Target, a bacterial carbonic anhydrase: MRFCTVINCMDGRVQLPVIQYLQNRFNCEYVDVISEPGPNRILAEQTDSTLIASILSRLTISVDKHQSRQIAVVGHHDCAGNPVSKETQLEHLHKAVQFIARRYPEHTVIGLWVDENWRVEEVC

Starting design, a 65-residue minibinder: GDEFRRALRRAADIFLRELDEIHEEARRTGDTSGEAGAERLEAIDRAFDRRHRRTRAIREAHRAS

The predicted pose of the binder on its target:
């Protein structure tokens, strides 16, 4: 069985689009989900170290116990946890991807944007 | 069983315990930012460094056998 991992927003509008995108993109049967409000902001700003530790612990379970080799981080249109412009959300997303990639250098890490039509674009 | 796979699983368990200890200490203190937050992020990075070294050593020993 093949797993991949997503650090996604809790927003219900992006759950199925992101899962379906990743299943196809990585040819994985299962997507482990780590959910936060505005995770691109959380990982980019790094002001809540206990939340960061919790995210990384859950990610490590997915990587080490489920043998996930591909990780995605998500930003999306109209995000309550990151209520800033798309440009700023994308800056957060790039920083978040770098943060994860540095800590999992053997893994593929990508950034996904979900637009106003709830369509998924791989942006980094 | 496969001693290589067991060694990798033990290394993973050690790392996860280290992260759990950092998380539990943070919960007790309640301090999520500032100097304490920066020190906590550094502790996490050191745990990753140890994980990297353990898995590299395990892979090198396996190739030598």
């Amino acid at each position: 069985m093949r797993f991949c991992t997503v650090i996604n927003c809790m927003d219900g509008r992006v759950q199925l689009p992101v899962i379906q995108y990743l299943q196809n993109r990585f040819n994985c049967e299962y997507v482990d989900v780590i959910s936060e409000p505005g995770p691109n902001r959380i990982l980019a700003e790094q002001t809540d170290s206990t939340l960061i530790a919790s995210i990384l612990s859950r990610l490590t379970i997915s990587v080490d116990k489920h043998q996930s080799r591909q990780i995605a981080v998500v930003g999306h249109h109209d995000c309550a946890g990151n209520p800033v412009s798309k440009e700023t959300q994308l800056e957060h997303l790039h920083k978040a991807v770098q943060f994860i990639a540095r800590r999992y250098p053997e893994h593929t890490v990508i950034g996904l944007w979900v637009d106003e039509n709830w369509r998924v674009e791989e942006v980094c | 069983g496969d001693e290589f796979r067991r060694a990798l699983r033990r290394a993973a368990d050690i790392f996860l315990r280290e992260l759990d200890e950092i998380h539990e200490e943070a919960r007790r203190t309640g301090d999520t930012s500032g100097e304490a937050g920066a020190e906590r992020l550094e502790a996490i990075d050191r745990a990753f460094d140890r994980r990297h070294r353990r898995t590299r050593a395990i892979r090198e020993a396996h190739r030598a056998s």

The site follows a target helix from Ser49 to Lys65, taking in the preceding loop at Gln46 to Asp48 and a neighbouring stretch from Arg102 to His107. The binder meets it with two helices. All structures and outcomes here are computed, and none has been confirmed by experiment. Each trial is made on, and compared with, the best design so far, called the parent.

Trial 1. Carrying p.Leu41Gly, the binder is predicted to bind less well than the parent. Leu41, on binder helix 2, rests against target Ser49 and Ile52, whereas the glycine variant cannot be placed with confidence. Lost packing and a more flexible helix are plausible causes.

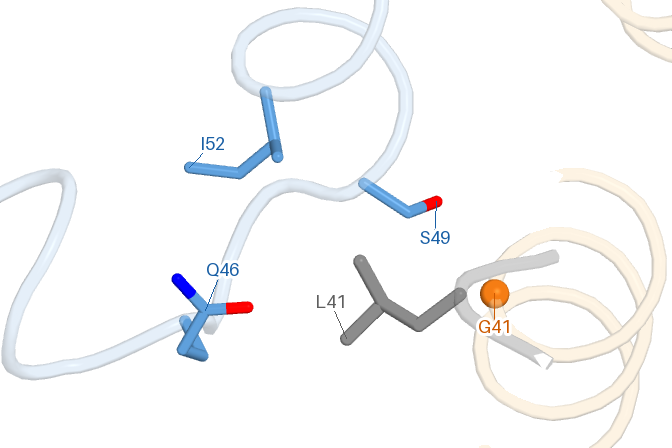
Binder p.Leu41Gly near target Gln46, Ser49 and Ile52, with the old side chain gray, the new residue orange and target residues blue. Only one of the repeated predictions is pictured each time, with dashes for its possible hydrogen bonds; the discussion ignores those that don't recur across predictions.

Trial 2. The change is p.Arg56Gln, and predicted affinity roughly matches the parent's. Binder Arg56 has no lasting contact with the target, and glutamine only grazes target Glu106, so little seems to be at stake. Arginine stays.

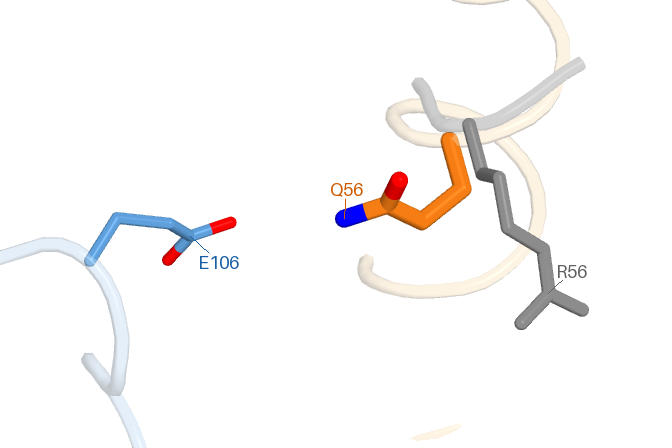
Binder p.Arg56Gln with target Glu106.

Trial 3. With p.Gly37Asn, the binder is expected to bind far more avidly. Gly37, on binder helix 2, only brushes target Ser49. Asparagine hydrogen-bonds to the target backbone at Gln46 and Ser49 and to the Ser49 side chain, while lying against Thr47. Its short amide, both donor and acceptor, appears well suited to this junction of loop and helix. Elsewhere, binder His23 meets target Thr50, and binder Arg40 loses its packing against target Ser49. This variant becomes the parent.

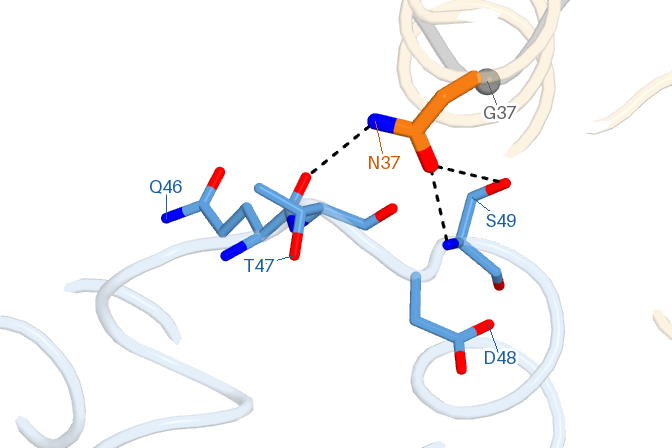
Binder p.Gly37Asn with target Gln46, Thr47, Asp48 and Ser49.

Trial 4. With p.Leu41Glu in place, modelled binding is much weaker than the parent's. No reliable arrangement of the complex emerges. Leucine offers a nonpolar surface to target Ser49 and Ile52, and a carboxylate there would probably shed water without finding a compensating partner.

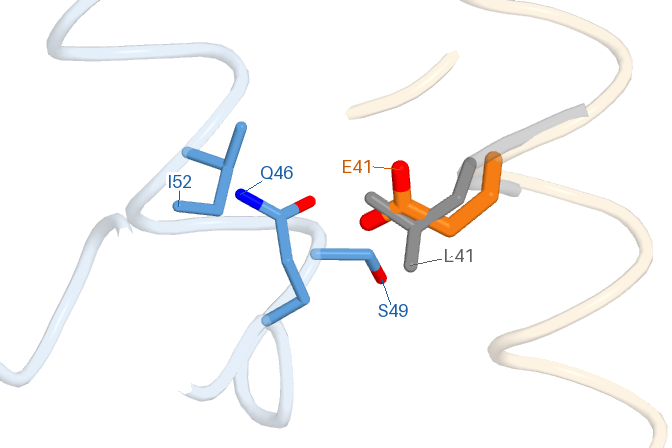
Binder p.Leu41Glu with target Gln46, Ser49 and Ile52.

Trial 5. Carrying p.Arg40Tyr and p.Leu41His, the binder is severely impaired in predicted binding. In the parent, Arg40 skims target Ser49 and Leu41 sits against target Ser49 and Ile52. The variant's placement is uncertain. Losing leucine fits the earlier results, but the tyrosine may also contribute.

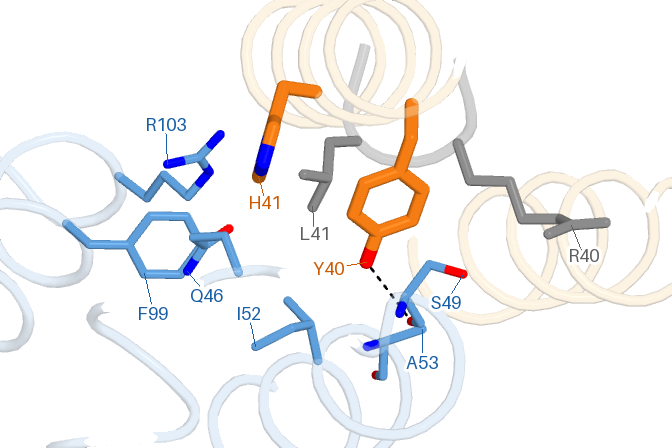
Binder p.Arg40Tyr and p.Leu41His with target Gln46, Ser49, Ile52, Ala53, Phe99 and Arg103.

Trial 6. The change is p.Arg9Asp, and computed affinity rises above the parent's. Arg9, on binder helix 1, has no steady target partner, while aspartate forms a salt bridge with target Lys65. Reversing the charge probably helps by adding to the attraction that binder Asp13 already offers this lysine. The change is carried forward.

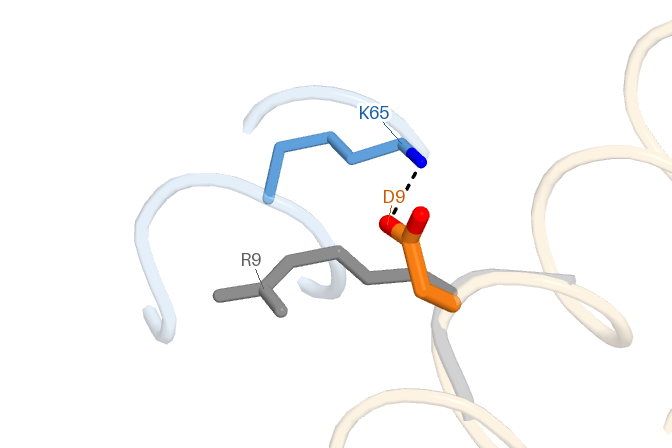
Binder p.Arg9Asp with target Lys65.

Trial 7. With p.Leu19Ser, the binder is expected to bind far less avidly. Leu19, on binder helix 1, covers target Leu56 and Ser57. Serine hydrogen-bonds to Ser57 but gives up that packing, and the bridge from binder Asp9 to target Lys65 also goes. A polar bond seems a poor exchange for nonpolar cover in the middle of the site.

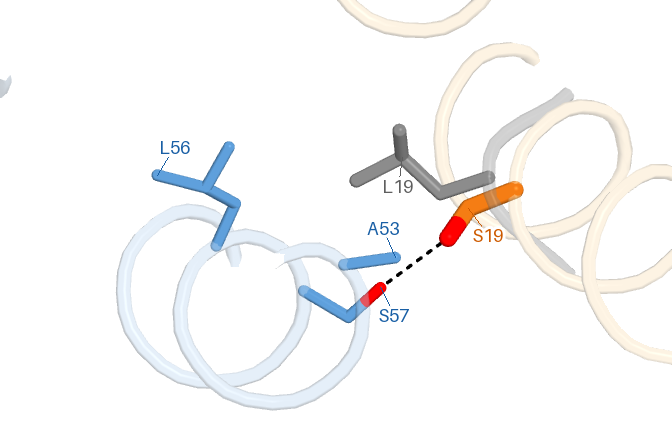
Binder p.Leu19Ser with target Ala53, Leu56 and Ser57.

Trial 8. With p.Asn37His in place, predicted binding is much weaker than the parent's. Histidine keeps the hydrogen bonds to target Ser49, trades the backbone bond at Gln46 for one at Thr47, and lies along Thr47 to Ser49. Binder Arg40 also settles back against target Ser49. These contacts do not readily explain so large a loss, though the Gln46 bond or the amide's smaller size may matter.

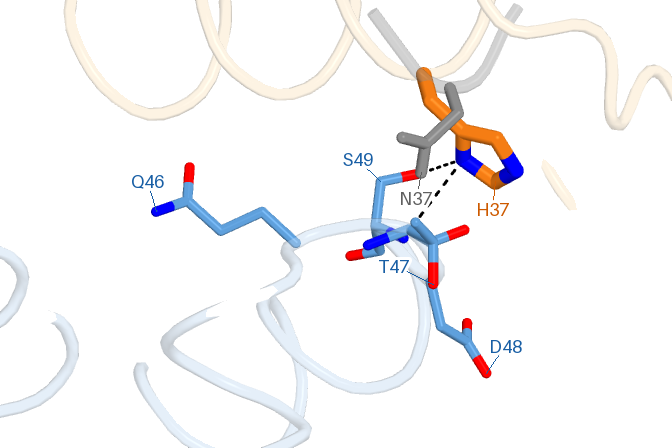
Binder p.Asn37His with target Gln46, Thr47, Asp48 and Ser49.

Trial 9. Carrying p.Asp45Ala, the binder is greatly impaired in modelled binding. Asp45, on binder helix 2, forms a salt bridge with target Arg103. Alanine cannot do so, and the variant has no dependable docked position, suggesting that this charge pair helps anchor the helix.

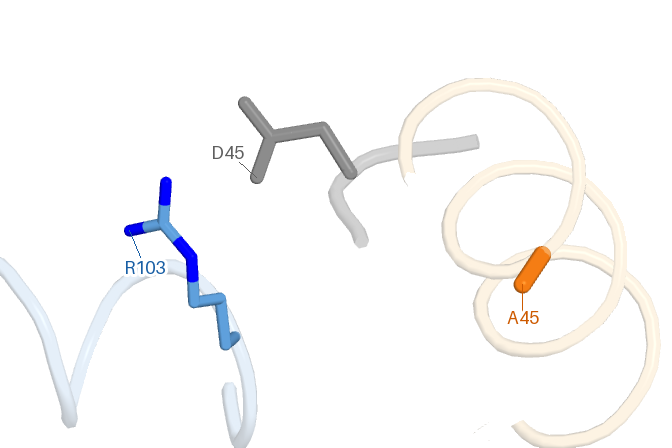
Binder p.Asp45Ala, laid onto the parent's pose, with target Arg103.

Trial 10. The changes are p.Leu41Thr and p.Arg51Tyr, and predicted affinity falls below the parent's. Threonine scarcely reaches target Ser49 and loses Ile52. Tyrosine leans on target Thr60 in place of arginine's salt bridge to Asp64. Binder Arg5 now engages target Asp64 through a salt bridge and a backbone hydrogen bond, but binder Asp9 brings a like charge close to that aspartate. Either change, or both, could account for the decline.

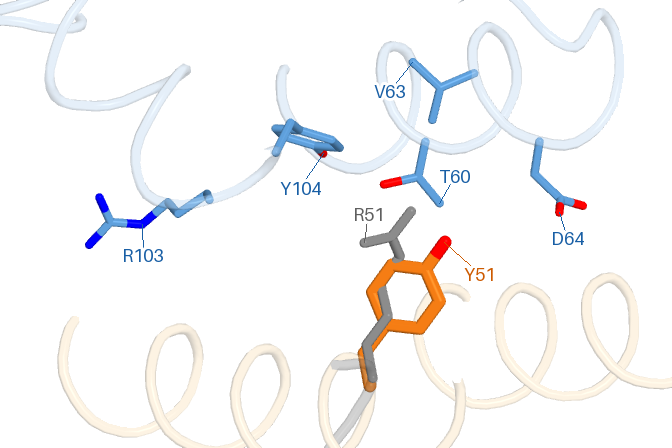
Binder p.Arg51Tyr with target Thr60, Val63, Asp64, Arg103 and Tyr104.

Trial 11. With p.Thr55Arg, the binder is predicted to bind more avidly. Thr55, on binder helix 2, makes no sustained contact, while arginine forms salt bridges with target Asp64 and Glu106. Its length and positive charge appear to suit the gap between these acids. This variant becomes the parent.

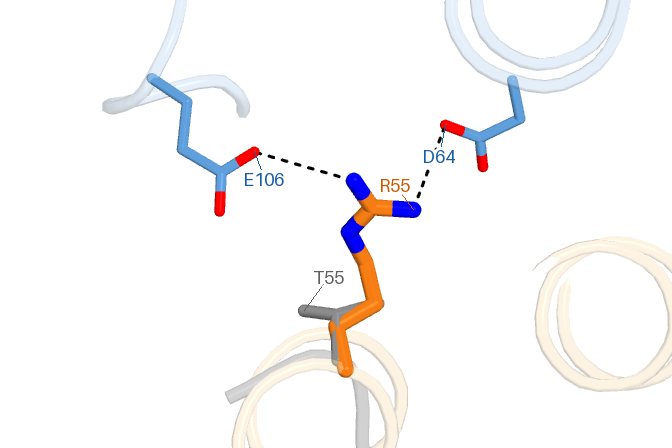
Binder p.Thr55Arg with target Asp64 and Glu106.

Trial 12. With p.Asn37Tyr in place, computed binding is far weaker than the parent's. The ring lies against target Thr47, Asp48 and Ser49 but makes none of asparagine's hydrogen bonds. Together with the histidine result, this suggests that the loop rewards precise polar geometry more than added surface.

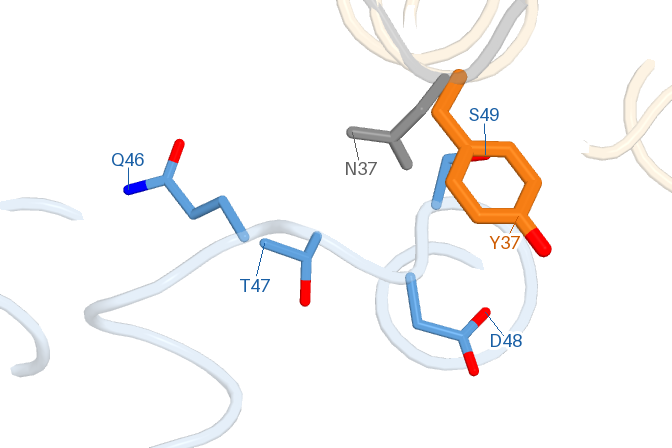
Binder p.Asn37Tyr with target Gln46, Thr47, Asp48 and Ser49.

Trial 13. Carrying p.Ala12Gln, the binder is predicted to bind less well than the parent. Ala12, on binder helix 1, sits against target Asp64. Glutamine keeps that contact, touches target Lys65, and hydrogen-bonds to it and to the Thr60 backbone. However, binder Asp13 loses its salt bridge to Lys65, so the larger side chain may displace something more valuable than it adds.

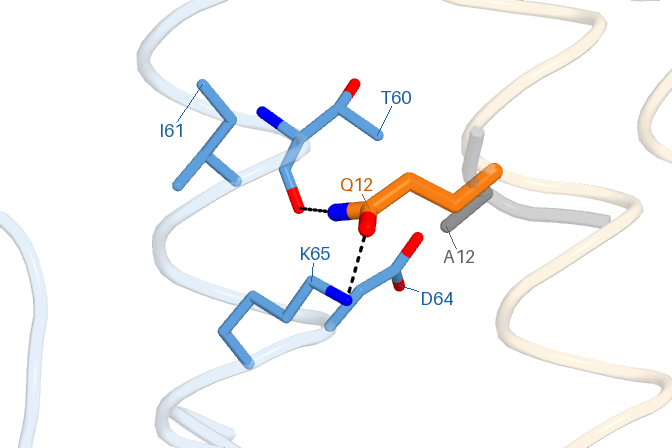
Binder p.Ala12Gln with target Thr60, Ile61, Asp64 and Lys65.

Trial 14. The change is p.Asp45Glu, and modelled affinity is about level with the parent's. Either acid pairs with target Arg103. Set beside the alanine result, this implies that charge matters more here than exact length. Aspartate stays.

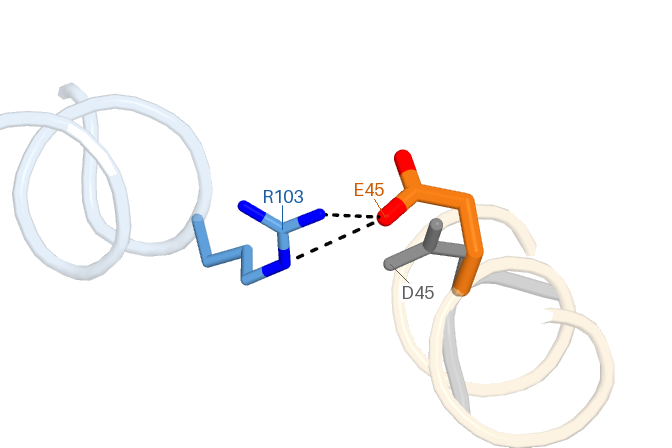
Binder p.Asp45Glu with target Arg103.

Trial 15. With p.His23Met and p.Phe48Ala, the binder is expected to bind more avidly. On binder helix 1, histidine touches only target Thr50, while flexible methionine also reaches Ala53 and Ser54. On helix 2, alanine retains phenylalanine's contact with target Arg103 but gives up Leu56 and Tyr104. Binder Leu19 now meets target Ala53, and binder His52 meets target Pro105. The helices may be seating more snugly, though neither change can be credited alone. Both are carried forward.

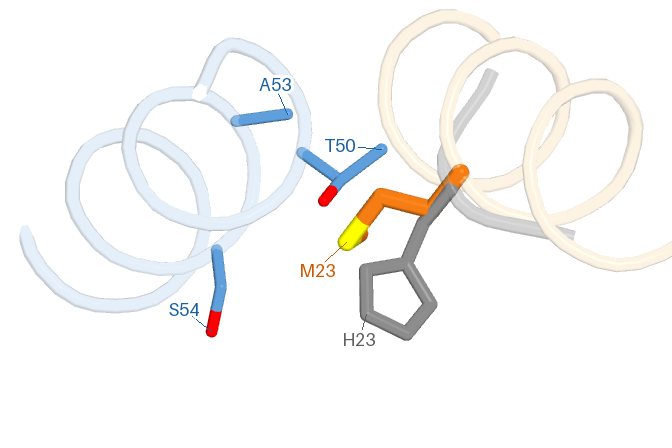
Binder p.His23Met with target Thr50, Ala53 and Ser54.

Trial 16. With p.Ile44Tyr in place, predicted binding is much weaker than the parent's. Ile44, on binder helix 2, rests on target Ala53. Tyrosine spreads over target Ser49, Ala53 and Leu56 and hydrogen-bonds to the Ser49 backbone. Binder Asn37, Arg40 and Asp45 gain packing too, but binder Leu19 loses target Ala53, and binder Met23 loses target Thr50 and Ser54. The bulky ring may wedge helix 1 away.

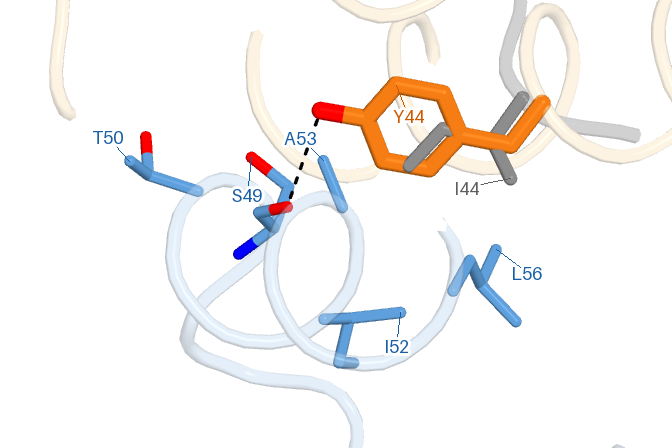
Binder p.Ile44Tyr with target Ser49, Thr50, Ile52, Ala53 and Leu56.

The best design is the trial 15 variant, which carries p.Arg9Asp, p.His23Met, p.Gly37Asn, p.Phe48Ala and p.Thr55Arg. Its interface is confidently modelled, and its predicted binding is far stronger than the starting design's.

Final sequence: GDEFRRALDRAADIFLRELDEIMEEARRTGDTSGEANAERLEAIDRAADRRHRRRRAIREAHRAS

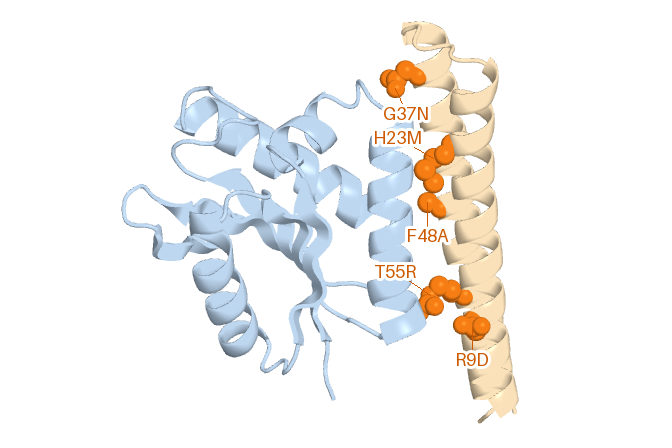
The final complex, with the target pale blue, the binder pale orange and side chains that differ from the start as orange spheres.

Against this target, the predictions favor a nonpolar centre with matched polar groups around it. Binder Phe15, Leu16, Leu19, Leu41 and Ile44 line the target helix, and Met23 and Ala48 are favored as a pair. Binder position 37 does best with the compact amide of asparagine, bonding to target Gln46 and Ser49. The favored charges complement the target's: acids at binder 9 and 13 for Lys65, either acid at 45 for Arg103, and arginines at 51, 55 and 59 for the Asp64 and Glu106 patch.

On the binder, the predictions disfavor rings at 37 and 44, small or polar replacements for the leucines at 19 and 41, glutamine in place of the small Ala12, and loss of the charge at 45. They also suggest that added contacts can cost more than they bring when they disturb those already in place.